Biochemist: The target is a thioesterase superfamily protein from Cyanobacteriota, possibly a single domain, and the binder is a nanobody. Both are numbered sequentially, with no antibody numbering scheme.

Target: MSAIVYSEDREVQPQHCDVQNHLNNVVYVQWIQEIAIAAYRSKGYTREFDEKNQIIWFVRRHEVDYLAPAFVGDMIRLTTWVERGTLSTFFRQVEFMRVSDQKMMCRSLTEWCYFDANRNRPTKIPNEIKDVFLPDD

Starting nanobody: EVQLVESGGGQVETGGSLRLSCQASGSSSDPSVRAWFRQRPGKEREFVATIGRKKDTKTYGSSVKGRFTISRDNAKSTVYLQMNSLKPEDTAVYYCYAYWSGTESWGQGTQVTVSS

Here is the predicted structure of the unmutated complex.
Amino acid sequence: MSAIVYSEDREVQPQHCDVQNHLNNVVYVQWIQEIAIAAYRSKGYTREFDEKNQIIWFVRRHEVDYLAPAFVGDMIRLTTWVERGTLSTFFRQVEFMRVSDQKMMCRSLTEWCYFDANRNRPTKIPNEIKDVFLPDD
Amino acid sequence: EVQLVESGGGQVETGGSLRLSCQASGSSSDPSVRAWFRQRPGKEREFVATIGRKKDTKTYGSSVKGRFTISRDNAKSTVYLQMNSLKPEDTAVYYCYAYWSGTESWGQGTQVTVSS
């Protein structure tokens, strides 16, 4: 029953840009993590839930393709979903598309590992969470 | 810090309707995720509905899908929960929730009681 493609629109502001007046590559990474957490929270998985269940999500790897520069005033649609998973890892895609011309500005894939905080090791993602975020075959 | 205030709770008969409101104040930024949770008697708090910044991003718990509708009025910083076809098992304290830049905020809750 997973149909979760989570989206937010964000306007590029001067404080988001580097010295060349392009949306800063580091801000892309910041937004990648923010939208991933928002998508997770949007299904009811709050910080309170994670703490009660002794859960930590750990980012192992970001793969980021910077495809075109974005400028102050550009409205960027961030879209995210879990593309696939292993026993303990979700592979989450994020796309950054400029709304005005539908141009892809950036694309990323992030490895989010599911950790048991008590044992400090990867652990199986519960089937309940997999059913929410992974597509059915 | 975002402060959330619920309103609209009360008593209603089975099959009736209520509309809950949750107004956000404090921070100038609009929260990324706005949601409703509920706590039924003797149970843990459970997910009811969410809405993201973009109006089309809505999700519902299976027990309320088709009966409840979440909506958002950004000009008023307010999120609504329209509850239709209410059942006694919908009796709970309803909490609004917001997630904003690493911070979670909860309202104090509003009681909804559905009588047989």

How does it sit?

Structural biologist: All structures and binding changes here are computed, with no measurement to confirm them. The binder's CDR1 and CDR2 meet the target strand around Tyr6 and Glu8. CDR3 lies against the target's helical Ile37, Ala38 and Arg41, and its Glu104 forms a salt bridge with Arg41. Framework aromatics cover the target's Gly44 and Thr46. This design is our first template.

Biochemist: What happens with R53K in CDR2 and Y99R in CDR3 together?

Structural biologist: Predicted affinity decreases, and the mutant cannot be placed reliably. In the template, Arg53 pairs with the target's Glu8, while Tyr99 covers its Ile37, Ala38 and Arg41. Arginine at 99 may be repelled by Arg41, but the two mutations cannot be separated here.

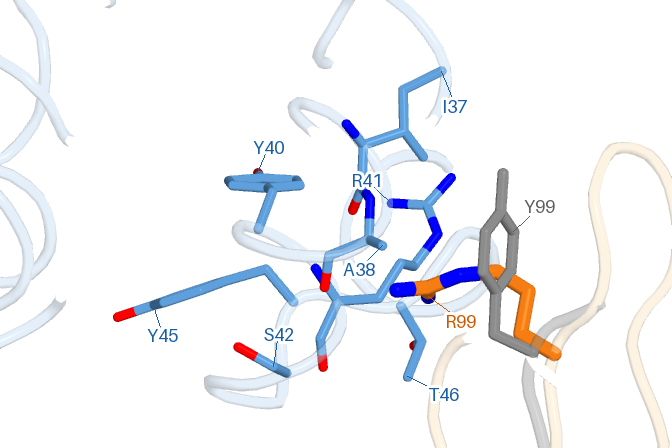
Y99R, overlaid on the earlier pose near Ile37, Ala38 and Arg41, with the old side chain gray, the new one orange and target residues blue. These views use one predicted model apiece and draw its polar contacts as dashes; only those that persist from model to model count as bonds in the text.

Biochemist: And K54V, in CDR2?

Structural biologist: That is expected to help. Lys54 sits near the target's Arg77, positive against positive. Valine rests on the strand at Ser7 and Glu8, and the binder's Val33 now reaches Tyr6. Packing probably replaces repulsion, and this mutant becomes the template.

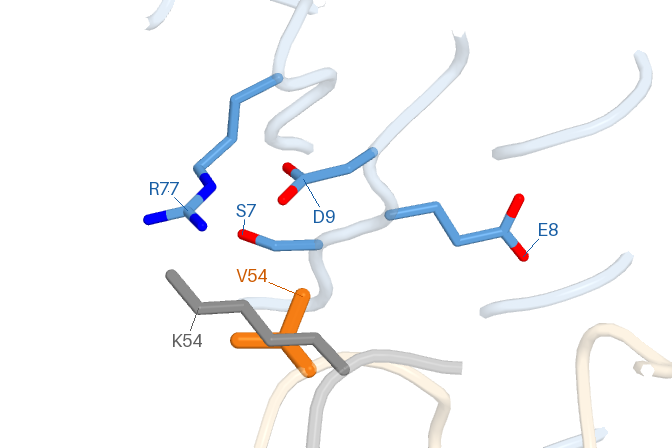
K54V beside the target's Ser7, Glu8 and Arg77.

Biochemist: What about G52T, in the same loop?

Structural biologist: By the model, it is more likely to bind. Glycine has no lasting contact, whereas threonine leans on the target's Tyr6. That seems to outweigh the binder's Val33 losing touch with Ala38. Thr52 is carried forward.

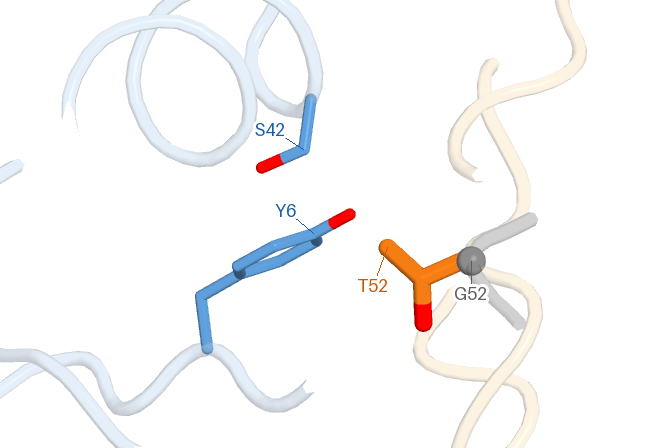
G52T with the target's Tyr6 and Ser42.

Biochemist: How does V33I in CDR1 fare?

Structural biologist: Predicted affinity increases, so it joins the template. Valine touches the target's Tyr6 and Ser42; isoleucine adds Ala38 and Arg41, although the binder's Tyr99 loses Ile37. The extra carbon apparently fills the space between strand and helix better.

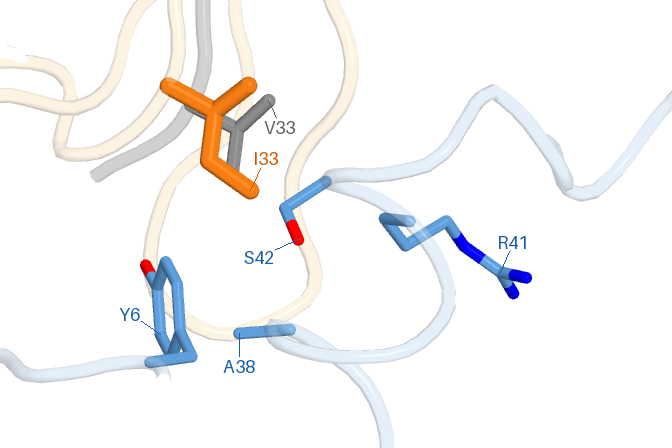
V33I among the target's Tyr6, Ala38, Arg41 and Ser42.

Biochemist: Suppose S32D in CDR1 is combined with K55L in CDR2.

Structural biologist: The pair is predicted to boost binding greatly, and both are kept. Lys55 only grazes the target's Arg77, while leucine lies across Val5, Tyr6 and Ser7. Asp32 gives up serine's hydrogen bonds to Tyr6 and Glu8, and sits against the like-charged Glu8. Chemistry suggests leucine as the source of the gain, but neither mutation is isolated.

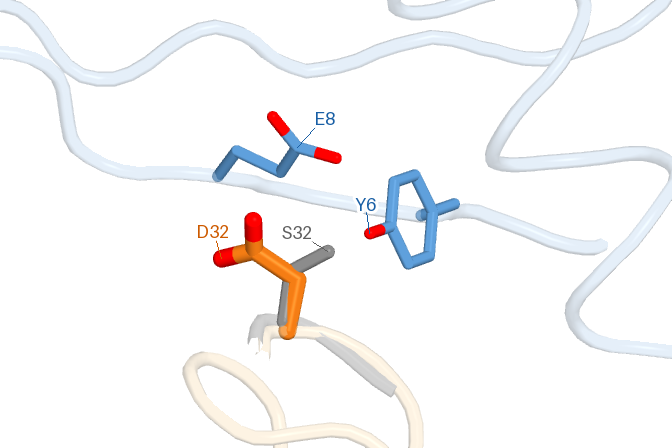
S32D next to the target's Tyr6 and Glu8.

Biochemist: What does I33D do?

Structural biologist: It is expected to hurt badly, and no dependable pose emerges. Isoleucine nestles among the target's Tyr6, Ala38, Arg41 and Ser42. Burying a carboxylate there probably costs more than the nearby arginine can repay.

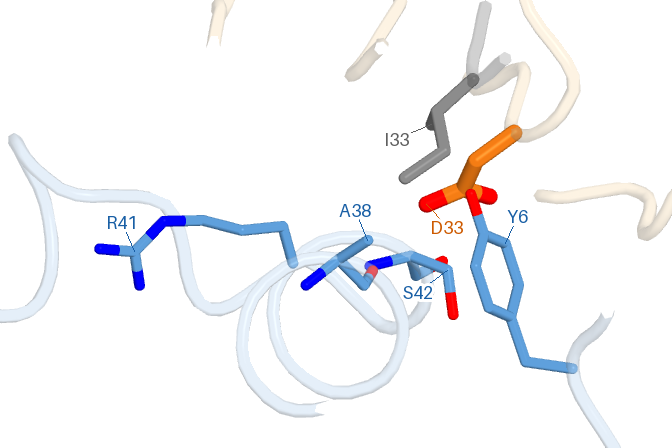
I33D with the target's Tyr6, Ala38, Arg41 and Ser42.

Biochemist: And V54Y?

Structural biologist: Predicted affinity decreases sharply, so valine stays. In this template Val54 touches the target's Ser7, Glu8, Asp9 and Arg77. Tyrosine keeps the first three and hydrogen-bonds to Asp9's backbone, but loses Arg77. The ring may be too bulky, though the contacts hardly explain so large a drop.

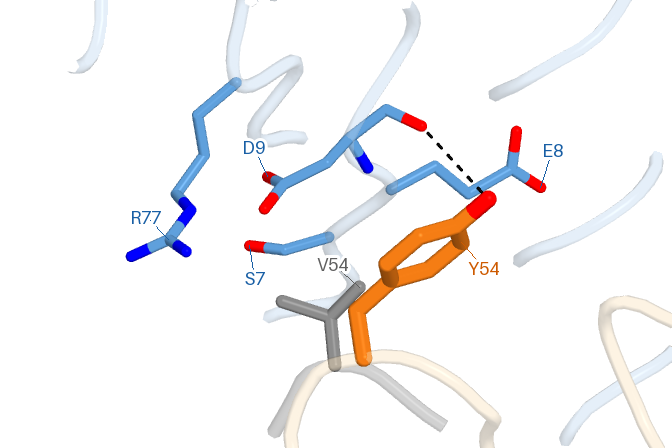
V54Y beside the target's Ser7, Glu8, Asp9 and Arg77.

Biochemist: What comes of G102L, in CDR3?

Structural biologist: Predicted binding is about the same, and the template stands. Leucine retains glycine's backbone hydrogen bond to the target's Arg47 and adds contact with Glu34 and Ile37. Extra contact evidently need not bring a gain.

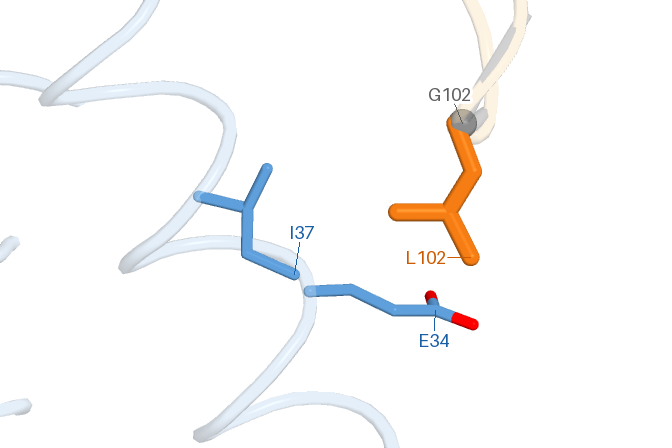
G102L with the target's Glu34 and Ile37.

Biochemist: How about I33N together with Y99K?

Structural biologist: That mutant is far less likely to bind, by the model, and its placement is uncertain. Ile33 and Tyr99 both cover the target's Ala38 and Arg41. A polar amide and a positive charge plausibly suit that patch poorly, but their shares are unknown.

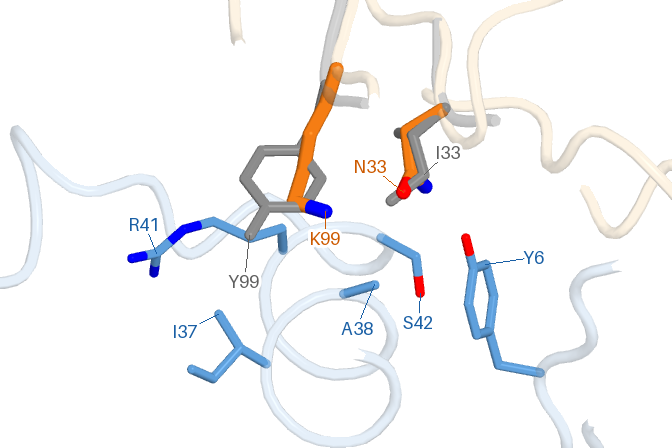
I33N and Y99K, overlaid on the earlier pose near the target's Tyr6, Ala38 and Arg41.

Biochemist: What does R53K do alone?

Structural biologist: It leaves predicted affinity essentially unchanged and is not adopted. Arg53 now only brushes the target's Asp9, and lysine holds no contact. That casts suspicion on Y99R in the earlier pair, although Arg53 had a salt bridge to lose in that template.

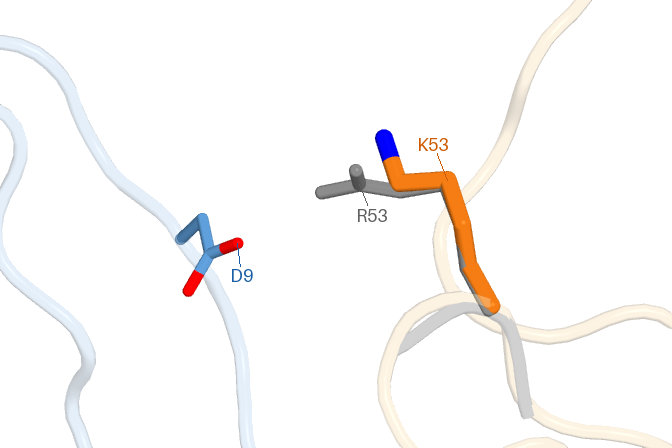
R53K near the target's Asp9.

Biochemist: And T59L, at the end of CDR2?

Structural biologist: It is predicted to diminish binding severely. Thr59 lies against the target's Lys43 and hydrogen-bonds to it. Leucine has no hydroxyl, and the nanobody takes a different pose, with Leu59 on the target's Glu51, Gln54 and Ile56. That bond may help anchor the original orientation, so threonine stays.

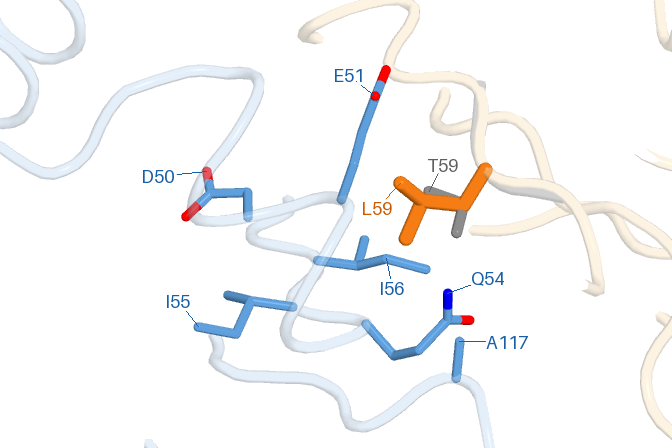
T59L, with the old binder overlaid on the new pose near the target's Glu51, Gln54 and Ile56.

Biochemist: What about its neighbor, K58T?

Structural biologist: That is expected neither to help nor to hurt. Neither side chain stays in contact with the target, and the template keeps lysine.

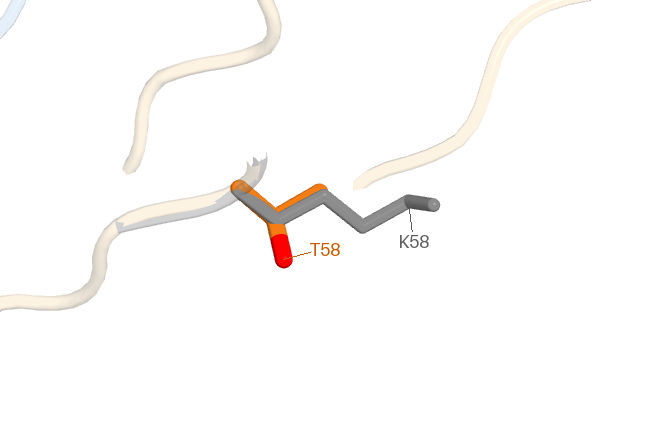
K58T, with no target residue close enough to draw.

Biochemist: What follows from L55G?

Structural biologist: A steep decrease in predicted affinity. Leucine's contacts with the target's Val5, Tyr6 and Ser7 all vanish, and glycine may also loosen the loop. This supports Leu55 as a major contributor, and it remains.

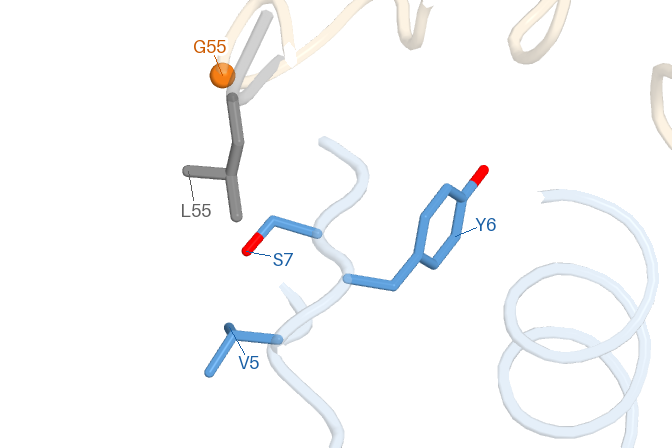
L55G beside the target's Val5, Tyr6 and Ser7.

Biochemist: And Y99N?

Structural biologist: It is expected to hurt, so tyrosine is retained. The ring covers the target's Ala38 and Arg41, whereas asparagine scarcely reaches Arg41. The binder's Gly102 also loses its backbone bond to Arg47, suggesting that the ring helps position CDR3.

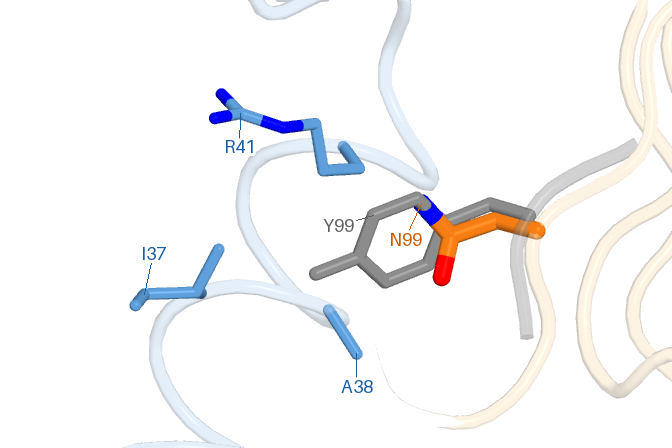
Y99N with the target's Ile37, Ala38 and Arg41.

Biochemist: How do T52I and L55N behave together?

Structural biologist: By the model, binding is less likely, and neither is kept. Ile52 meets the target's Tyr6 as threonine does. Asn55 trades leucine's broad contact for a glancing one with Ser7, and the binder's Val54 loses Arg77. Losing leucine is the likelier cause, but T52I is untested alone.

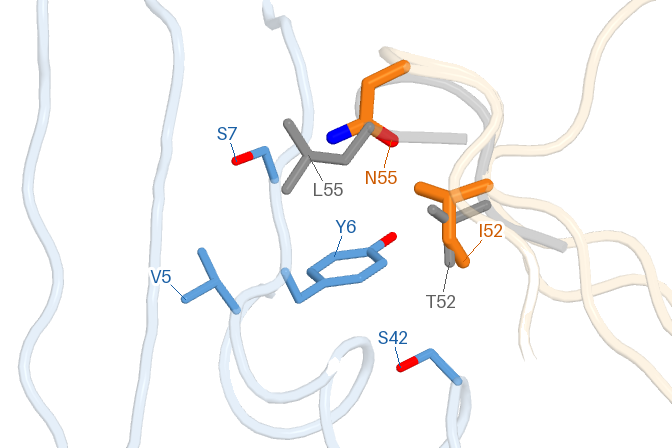
T52I and L55N near the target's Val5, Tyr6 and Ser7.

Biochemist: What about V54Q?

Structural biologist: It is predicted to diminish binding greatly. Glutamine keeps valine's contacts with the target's Ser7, Glu8 and Asp9 and hydrogen-bonds to Asp9, but loses Arg77. Since lysine and tyrosine also trail valine, the site seems to prefer something compact and nonpolar.

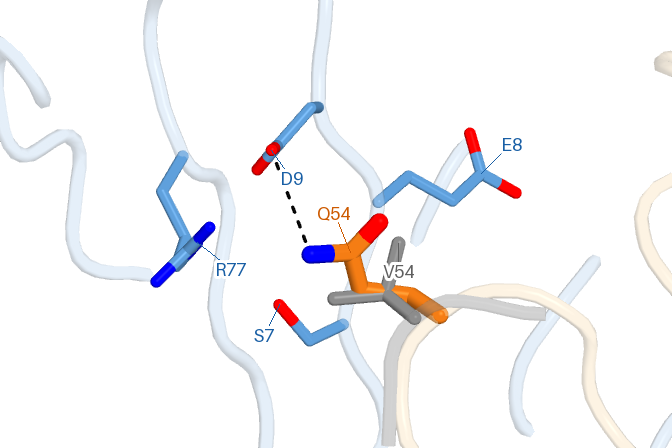
V54Q with the target's Ser7, Glu8, Asp9 and Arg77.

Biochemist: Which design comes out best overall?

Structural biologist: The template carrying S32D, V33I, G52T, K54V and K55L. Its predicted affinity is far above that of the starting design, and its interface is modelled with confidence.

Final nanobody: EVQLVESGGGQVETGGSLRLSCQASGSSSDPDIRAWFRQRPGKEREFVATITRVLDTKTYGSSVKGRFTISRDNAKSTVYLQMNSLKPEDTAVYYCYAYWSGTESWGQGTQVTVSS

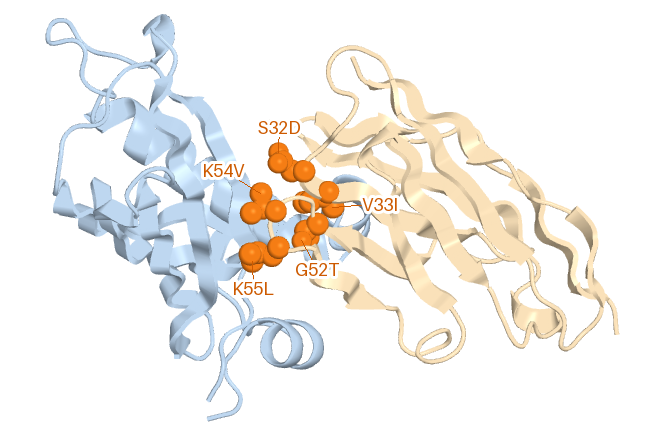
The final complex, with the target pale blue, the binder pale orange and side chains that differ from the start as orange spheres.

Biochemist: So what does this target want from a binder?

Structural biologist: The predictions favor close, mostly nonpolar packing along the target strand from Val5 to Asp9, supplied by the binder's Leu55, compact Val54 and Thr52. Over the target's Ala38 and Arg41, they favor hydrophobic Ile33 and aromatic Tyr99. At binder position 59, they favor threonine, with its hydrogen bond to Lys43.

The binder's Glu104 and Arg45 keep salt bridges to the target's Arg41 and Glu48, and its Phe37, Phe47, Tyr97 and Trp106 cover the loop at Gly44 and Thr46, though none of these is varied. Binder positions 53, 58 and 102 tolerate the substitutions tried, while Asp32's own value is unresolved.

The predictions argue against charged or small polar side chains at 33 and 99, long or bulky ones at 54, shrinking Leu55, and putting leucine at 59. A new hydrogen bond at 54 does not appear to make up for a poorer fit.